The target is a DUF2591 domain-containing protein from Bacillales, and the binder is a 74-residue minibinder.

Target sequence: MKTPNYHDFYPKELIAIGVDDLITLKESDTYNPYSPSTHWLIAVEGVQLPQPKIYYHWKVSVYPANSEGDFNWQKPYYCSAPMKLIDHAITLASSLAASSIKDELTSAALLEKIS

Starting binder sequence: SSSLSEQAARLRAKAKSLPPKKQKRALNMIDEIEKRLKGIDFDFDFFLMLLNDDDDDDDDDSFVLTAVAQPDDD

Predicted starting complex, target first:
Amino acid sequence: MKTPNYHDFYPKELIAIGVDDLITLKESDTYNPYSPSTHWLIAVEGVQLPQPKIYYHWKVSVYPANSEGDFNWQKPYYCSAPMKLIDHAITLASSLAASSIKDELTSAALLEKIS
Amino acid sequence: SSSLSEQAARLRAKAKSLPPKKQKRALNMIDEIEKRLKGIDFDFDFFLMLLNDDDDDDDDDSFVLTAVAQPDDD
């Protein structure tokens, strides 16, 4: 089984996980202590709806990635509800990216879950 | 950095390797991205990620069109 590596499709460095975010991440079900996470991969992903299959929604997914670029595509740290407008997904992803730079990604993701 | 039109061309080229039904779906998504983001200044890279996960269920998406959010330069 081959796991995806973000270096295969993204040539730039991702945002580093801050100290407070890392503490919170280590307490979550998505953290793998055998492959320590170093960066956030924040992605806008197209989701094809089952009916009709040509209809699309967009979601934002946040994955912790390790120093080698590996991440678990099956277990995002945060995954938004699907959104019809890609503009809204891009706005959310940009907001999460800004929060991640401030070591506030996990707080921002929690607020998105309960809102 | 790549323009939206340049990224769309690259995505369409990669989509040609998909089976015909999946290719049609990918091309429709690429067309929608180009239409909806026209004239909007985004710093994103789009790519196709094929799903080869045995995670079952009947989610029959076999690819994900993804943009990676980048804050400002570095």
């Amino acid at each position: 089984m081959k796991t995806p590596n973000y270096h295969d499709f993204y040539p730039k460095e991702l945002i580093a996980i801050g100290v407070d975010d890392l503490i919170t991440l280590k307490e979550s079900d998505t953290y793998n202590p055998y492959s320590p996470s170093t960066h956030w991969l924040i992605a806008v992903e197209g989701v094809q709806l089952p009916q009709p299959k040509i209809y699309y929604h967009w979601k934002v997914s946040v994955y912790p990635a390790n120093s080698e670029g590996d991440f678990n595509w099956q277990k995002p740290y945060y995954c938004s509800a699907p959104m019809k407008l890609i503009d809204h997904a891009i706005t959310l992803a940009s907001s999460l990216a800004a929060s991640s730079i401030k070591d506030e990604l996990t707080s921002a993701a929690l607020l998105e879950k309960i809102s | 950095s790549s323009s939206l039109s340049e990224q769309a061309a690259r995505l369409r080229a990669k989509a040609k390797s998909l089976p015909p039904k999946k290719q049609k779906r990918a091309l429709n998504m690429i067309d929608e991205i180009e239409k909806r983001l026209k004239g909007i200044d985004f710093d994103f890279d789009f790519f196709l990620m094929l799903l080869n996960d045995d995670d079952d269920d009947d989610d029959d998406d076999s690819f994900v069109l993804t943009a990676v959010a980048q804050p400002d330069d570095d």

The structures and the changes in binding described here are all computed by models that predict and score the interface; none is measured.

Round 1 makes the edit L51P in a binder loop. For the L51P variant, predicted affinity for the target stays about level with the running best, here called the template. L51 lies against the target's W73, and P51 does the same. Both side chains are nonpolar, which probably explains why the exchange matters little. The template keeps L51.

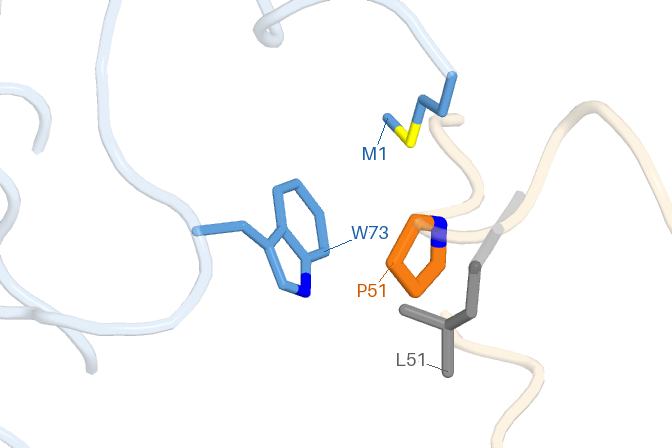
Close-up of L51P with target residues M1 and W73; the old side chain is gray, the new one orange and the target's residues blue. In every panel, a dashed line is a polar contact in that particular model; the description keeps to bonds found in a majority of the models.

Round 2 makes the edit L37I in the binder's second helix. With L37I, the predicted association of this binder with the target seems to deteriorate. In the template, L37 sits against the target's I86 and I90, a greasy patch on a helix. For I37 the model settles on no reliable arrangement, so its contacts cannot be compared. Leucine and isoleucine are equally nonpolar and equal in size, so the difference may lie in side-chain shape. L37 stays.

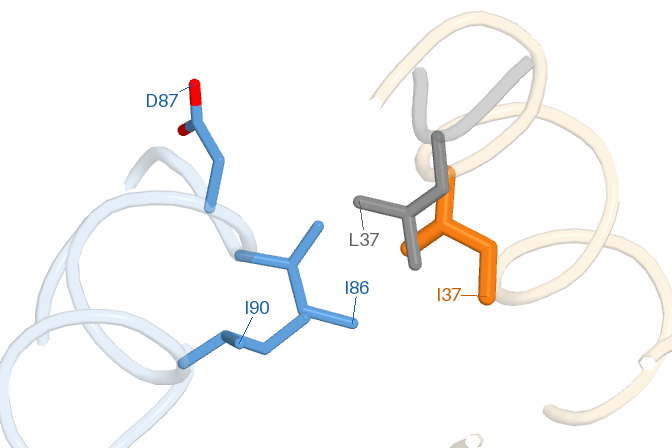
Close-up of L37I with target residues I86, D87 and I90.

Round 3 makes the edit R25L, also in helix 2. With R25L in place, the target is predicted to be engaged better than by the template. R25 hydrogen-bonds to the target's Q48, and its backbone bonds to Y56. L25 gives up both bonds and lies against Q48, I54 and Y56 instead. Elsewhere, the binder's E32 now touches I86, and its R36 forms a salt bridge with D87. A nonpolar side chain probably suits the surface offered by I54 and the ring of Y56. R25L is carried forward in a new template.

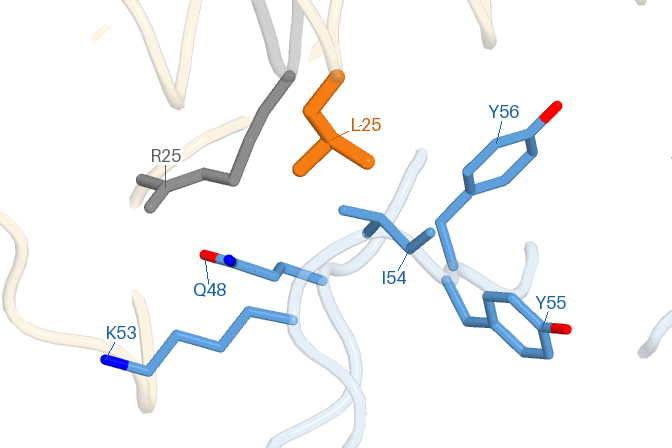
Close-up of R25L with target residues Q48, K53, I54, Y55 and Y56.

Round 4 makes the edit F42M, in the loop after helix 2. For the F42M variant, affinity for the target relative to the template is predicted to stay about level. F42 only grazes the target's S94, while M42 rests against it more firmly. At the far end of the interface, the binder's Q70 leaves K12 for L14 and I15, and V68 reaches F9. A fuller contact with a small polar serine may simply be worth little. F42 remains.

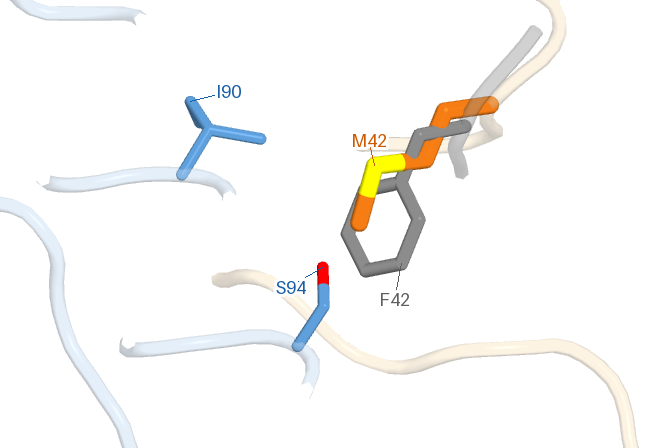
Close-up of F42M with target residues I90 and S94.

Round 5 combines two edits, F47W/L51E, the first in a strand and the second in a loop. With F47W/L51E, the predicted association of this binder with the target seems to hold. F47 touches the target's F9 and Y10; W47 keeps only F9. Position 51 stays against W73 as leucine or glutamate, and the binder's M49 joins it there. Tryptophan is still a large aromatic, which may be why F9 accepts it. Neither edit enters the template.

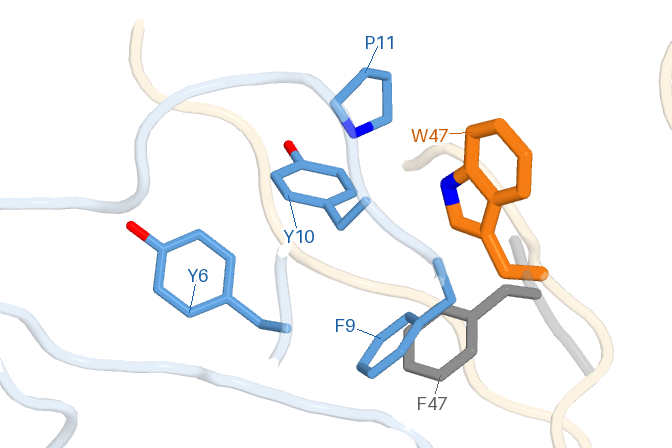
Close-up of F47W with target residues Y6, F9, Y10 and P11.

Round 6 combines D53Q/V64N, in a loop and in the binder's second strand. With D53Q/V64N in place, the target is predicted to be engaged worse than by the template. D53 has no steady partner, whereas Q53 hydrogen-bonds to the target's Y56. V64 lies against E45, but N64 comes only faintly near K84. The whole binding pose also differs, so the result cannot be pinned on either edit. One possibility is that the polar, uncharged asparagine is a poor substitute for valine. Both old residues stay.

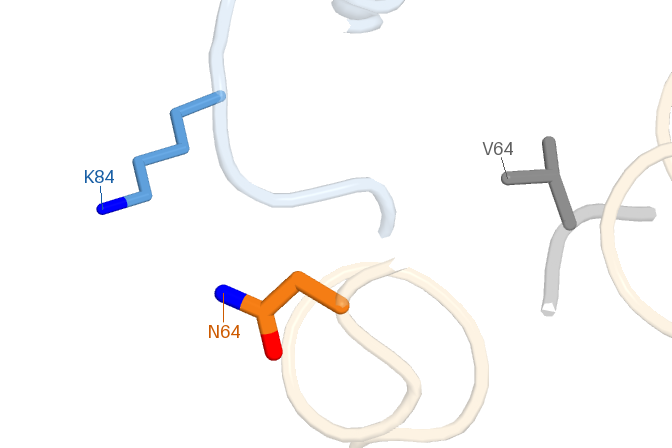
Close-up of V64N with target residue K84, the old binder laid onto the new pose.

Round 7 combines N52E/D61E, both in the acidic loop between the binder's strands. For the N52E/D61E variant, affinity for the target relative to the template is predicted to stay about level. Neither position has a steady target contact before or after. The first edit adds a negative charge and the second preserves one, and with no partner nearby the change probably has little to act on. The template is unchanged.

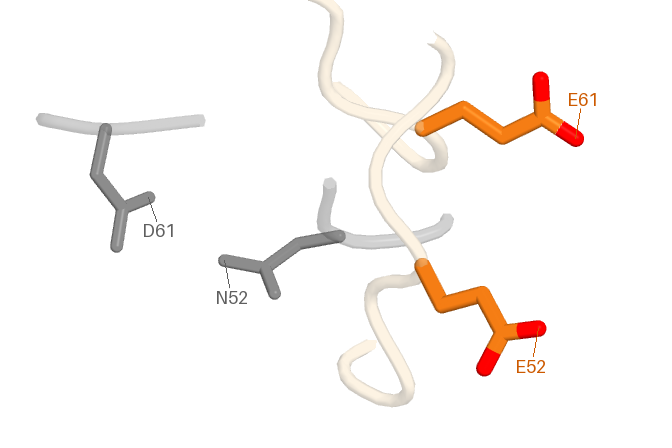
Close-up of D61E and N52E, the old binder laid onto the new pose, with no target residue close enough to be drawn.

Round 8 makes the edit M49F in the binder's first strand. With M49F, the predicted association of this binder with the target seems to hold. M49 touches the target's P4 and F71; F49 keeps P4 and exchanges F71 for F9. The binder's K22 also picks up a hydrogen bond to Q48. One large nonpolar side chain replaces another among nonpolar neighbors, which is likely why little changes. M49 stays.

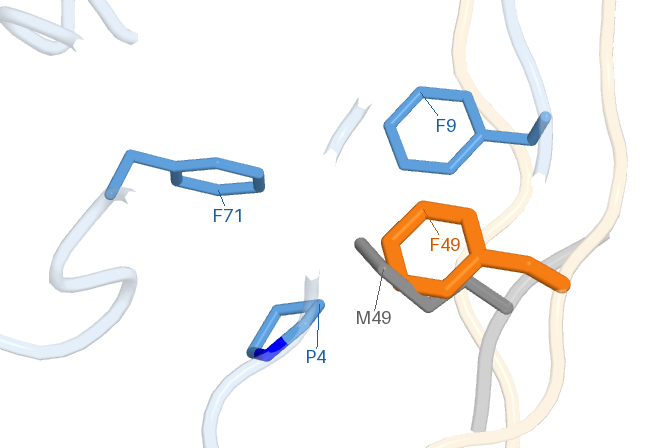
Close-up of M49F with target residues P4, F9 and F71.

Round 9 makes the edit F42P in the loop after helix 2. With F42P in place, the target is predicted to be engaged about as well as by the template. F42's slight touch on S94 disappears, and the pose shifts. The binder's L37 loses I86 and I90, and F44 loses I90, but R36 and I40 now cover I90 and N28 meets Y56. The new contacts may offset the lost ones. F42 is retained.

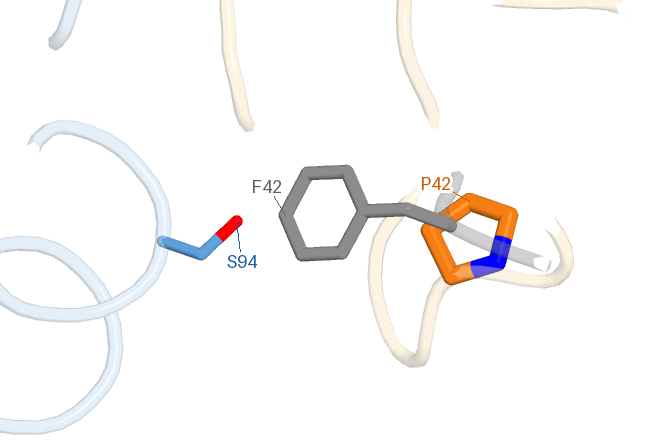
Close-up of F42P with target residue S94.

Round 10 makes the edit F47I in the binder's first strand. For the F47I variant, affinity for the target relative to the template is predicted to stay about level. F47 lies against the target's F9 and Y10, and I47 keeps F9 alone. Isoleucine lacks the ring but is still greasy, which is probably enough for F9. The template keeps F47.

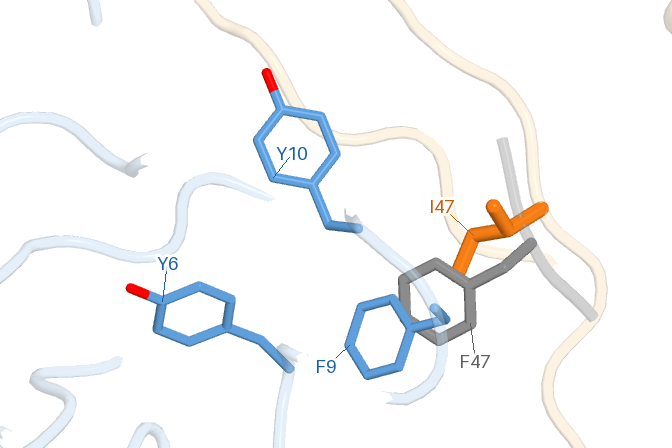
Close-up of F47I with target residues Y6, F9 and Y10.

Round 11 makes the edit T66V in the binder's second strand. With T66V, the predicted association of this binder with the target seems to improve. T66 touches the target's A43; V66 keeps that contact and adds F9. Around it, the binder's K22 and Q70 gain hydrogen bonds to Q48 and Y10, V64 moves from E45 to W73, and L51 leaves W73. Valine is about the size of threonine but has no hydroxyl, which likely suits nonpolar A43 and F9. T66V joins R25L in the new template.

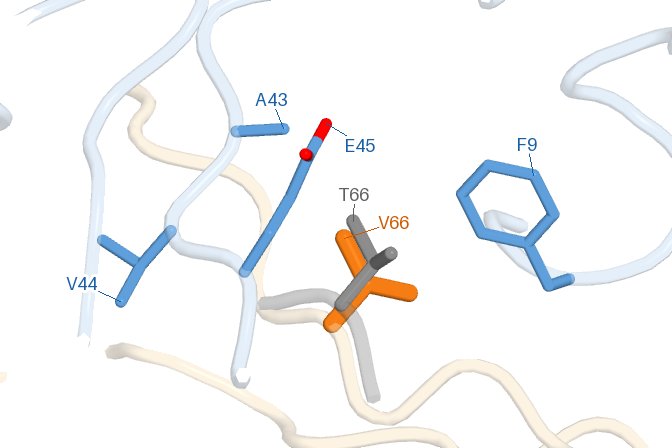
Close-up of T66V with target residues F9, A43, V44 and E45.

Round 12 makes the edit P71F in the loop near the binder's C-terminus. With P71F in place, the target is predicted to be engaged worse than by the template. P71 rests against the target's I15 and I101, while F71 keeps only I101. Elsewhere, V66 loses F9 and V64 swaps W73 for E45, although M29 gains V47 and L51 gains W73. Phenylalanine is much larger than proline, and may be too bulky to sit between both isoleucines. P71 stays.

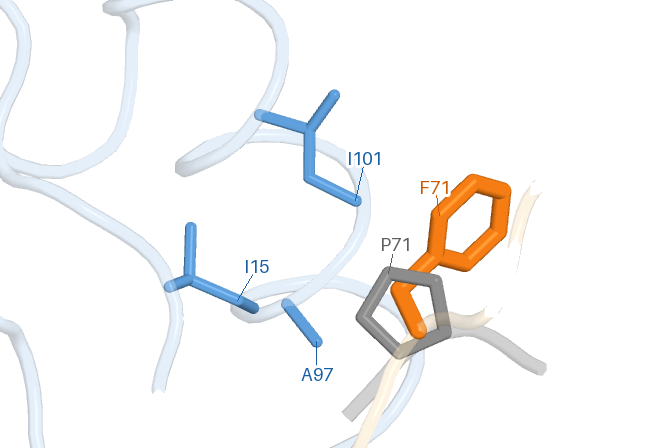
Close-up of P71F with target residues I15, A97 and I101.

Round 13 makes the edit E32M in the middle of helix 2. For the E32M variant, affinity for the target relative to the template is predicted to fall by a large margin. E32 hydrogen-bonds to the target's Y56 and W58 and to the backbone of I86, and it also lies against all three residues. M32 keeps only its contact with W58. Farther off, F44 loses A93, V66 loses F9 and A69 loses I42, while L51 gains W73. Methionine cannot replace glutamate's charged, hydrogen-bonding group, which is the likeliest cause. E32 stays.

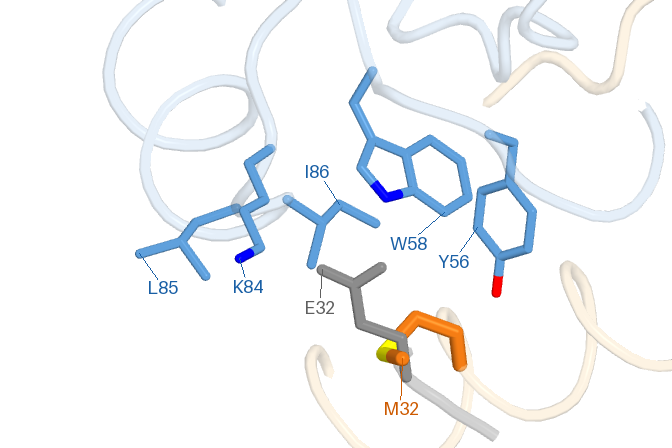
Close-up of E32M with target residues Y56, W58, K84, L85 and I86.

Round 14 makes the edit R36W, one helical turn further along. With R36W, the predicted association of this binder with the target seems to deteriorate. R36 lies against the target's L85 and I86 and forms a salt bridge with D87. W36 keeps the two nonpolar contacts but not the salt bridge. Its neighbor L37 also loses I86 and D87, and V64 exchanges W73 for E45; D45 gains Y10 and L51 gains W73. An uncharged ring cannot pair with D87's negative charge, which probably accounts for part of the loss. R36 is kept.

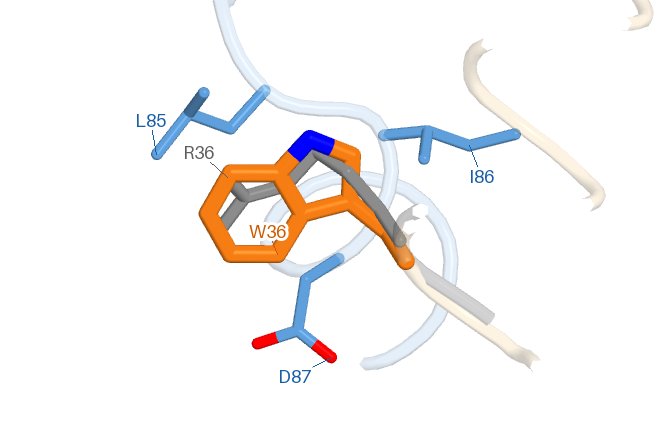
Close-up of R36W with target residues L85, I86 and D87.

Round 15 makes the edit K24R in helix 2. With K24R in place, the target is predicted to be engaged about as well as by the template. Lysine and arginine alike make only a marginal contact with the target's I54. Both carry a positive charge, so the edit probably alters little that the target can sense. K24 stays.

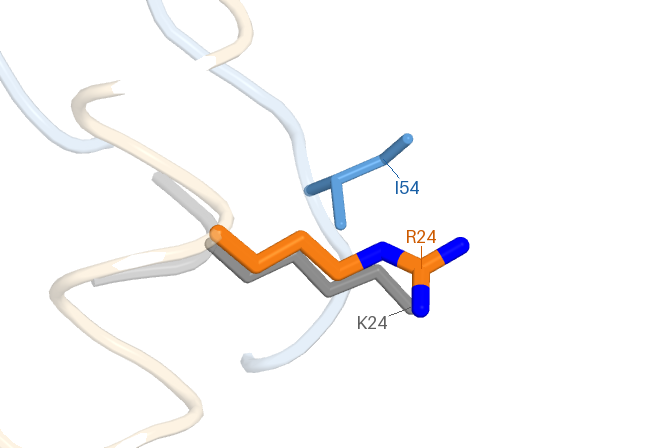
Close-up of K24R with target residue I54.

Round 16 makes the edit V64S in the binder's second strand. For the V64S variant, affinity for the target relative to the template is predicted to fall. V64 lies against the target's W73, and S64 still does. Elsewhere, K22 loses its hydrogen bond to Q48 and V66 loses F9, while L51 gains W73. Serine is smaller and more polar than valine, so it probably covers the tryptophan less well. V64 remains in the template.

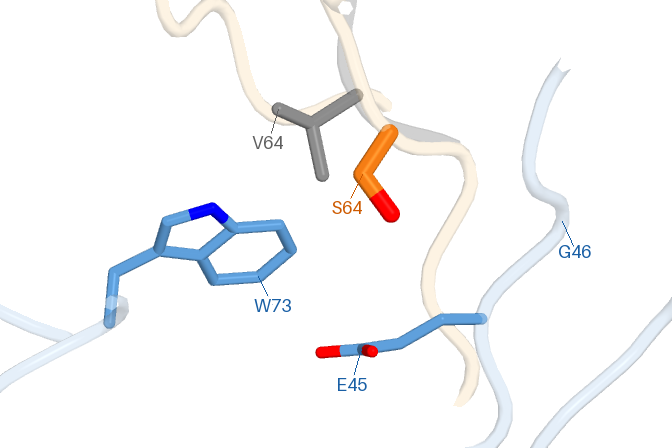
Close-up of V64S with target residues E45, G46 and W73.

Round 17 makes the edit L65M, next along the same strand. With L65M, the predicted association of this binder with the target seems to hold. Either residue pairs backbone to backbone with the target's G46 and rests its side chain on W58. The only listed loss is V64's contact with W73. Methionine is nonpolar and close to leucine in size, which likely explains the tolerance. L65 stays.

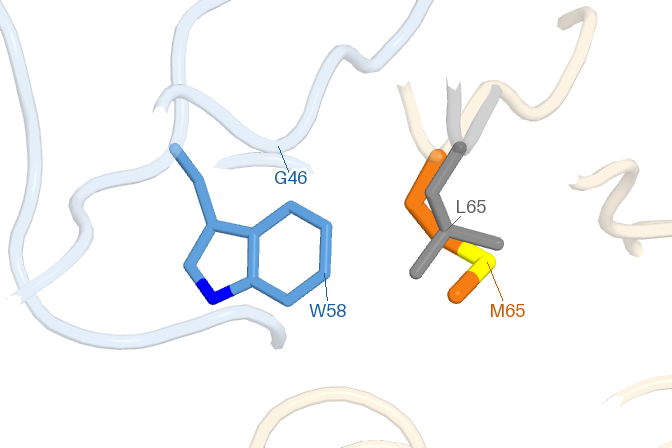
Close-up of L65M with target residues G46 and W58.

Round 18 combines L51D/V64K, in a loop and in the second strand. With L51D/V64K in place, the target is predicted to be engaged better than by the template. Position 51 has no steady target contact before or after. K64 keeps V64's contact with W73 and adds a salt bridge to the target's E45. The binder's Q70 gains a hydrogen bond to K12, while V66 loses F9 and A43. The opposite charges of K64 and E45 offer a plausible reason, but the edits are not tested apart. Both are carried forward.

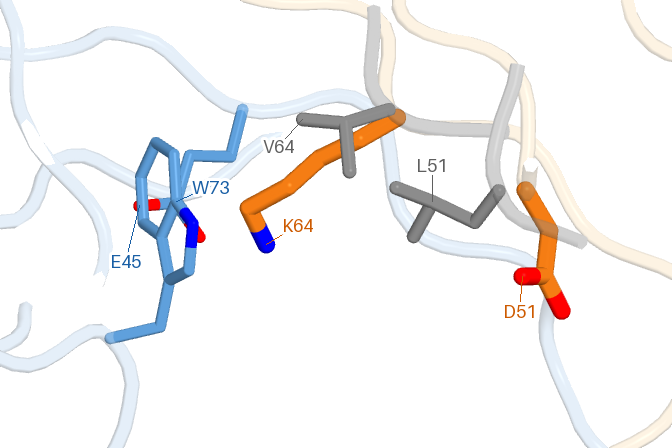
Close-up of V64K and L51D with target residues E45 and W73.

Round 19 makes the edit F42M, this time in the newer template. For the F42M variant, affinity for the target relative to the template is predicted to stay about level. Phenylalanine and methionine both lie against the target's I90. That nonpolar residue probably accepts either greasy side chain. F42 stays.

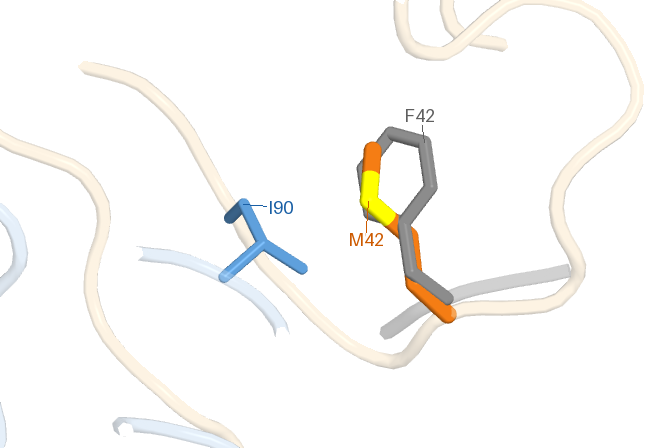
Close-up of F42M with target residue I90.

The best design overall is therefore the one from round 18, which carries R25L, L51D, V64K and T66V. Its affinity is predicted to be far better than the starting binder's.

Best binder sequence: SSSLSEQAARLRAKAKSLPPKKQKLALNMIDEIEKRLKGIDFDFDFFLMLDNDDDDDDDDDSFKLVAVAQPDDD

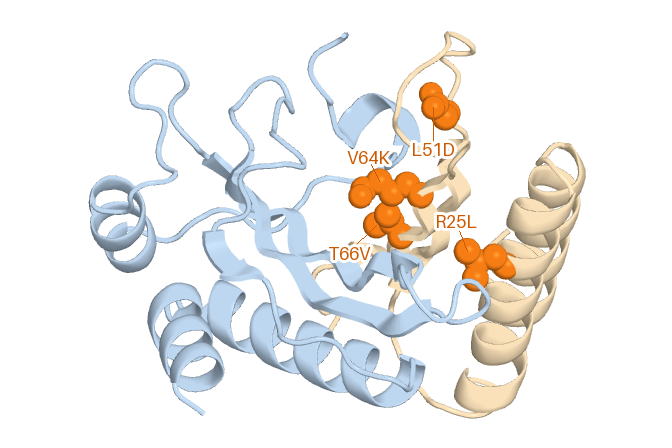
The whole final complex, with the target pale blue, the binder pale orange and the side chains that differ from the start shown as orange spheres.

Taken together, the predictions favor a binder that pairs a strand with the target's exposed strand and lays a mixed greasy and charged helix beside it. In the strand, L65, A67 and A69 pair backbone to backbone with G46, V44 and I42. Position 65 also wants a nonpolar side chain for W58, and leucine or methionine will do.

In the helix, position 32 matters most among those tested: it wants glutamate, to hydrogen-bond with Y56, W58 and the backbone of I86. Position 36 wants a positive charge for D87, and position 25 favors leucine over arginine. Position 37 favors leucine over isoleucine against I86 and I90. M29 and I33 cover W58 in the model, but no edit tests them.

Position 64 favors a side chain that can cover W73, with lysine also able to reach E45, though its benefit is not separated from that of L51D. Valine is favored over threonine at position 66, even though its contacts with F9 and A43 are absent from the best design. Position 47 needs something greasy for F9 but is not strict about which residue.

The predictions advise against replacing E32 or R36 with uncharged side chains, putting serine at position 64, or putting a bulky ring at position 71. Asparagine at 64 is also doubtful, having been tried only alongside D53Q. Positions 24, 42, 49 and 51 tolerate the changes tried there, so they offer room to adjust other properties.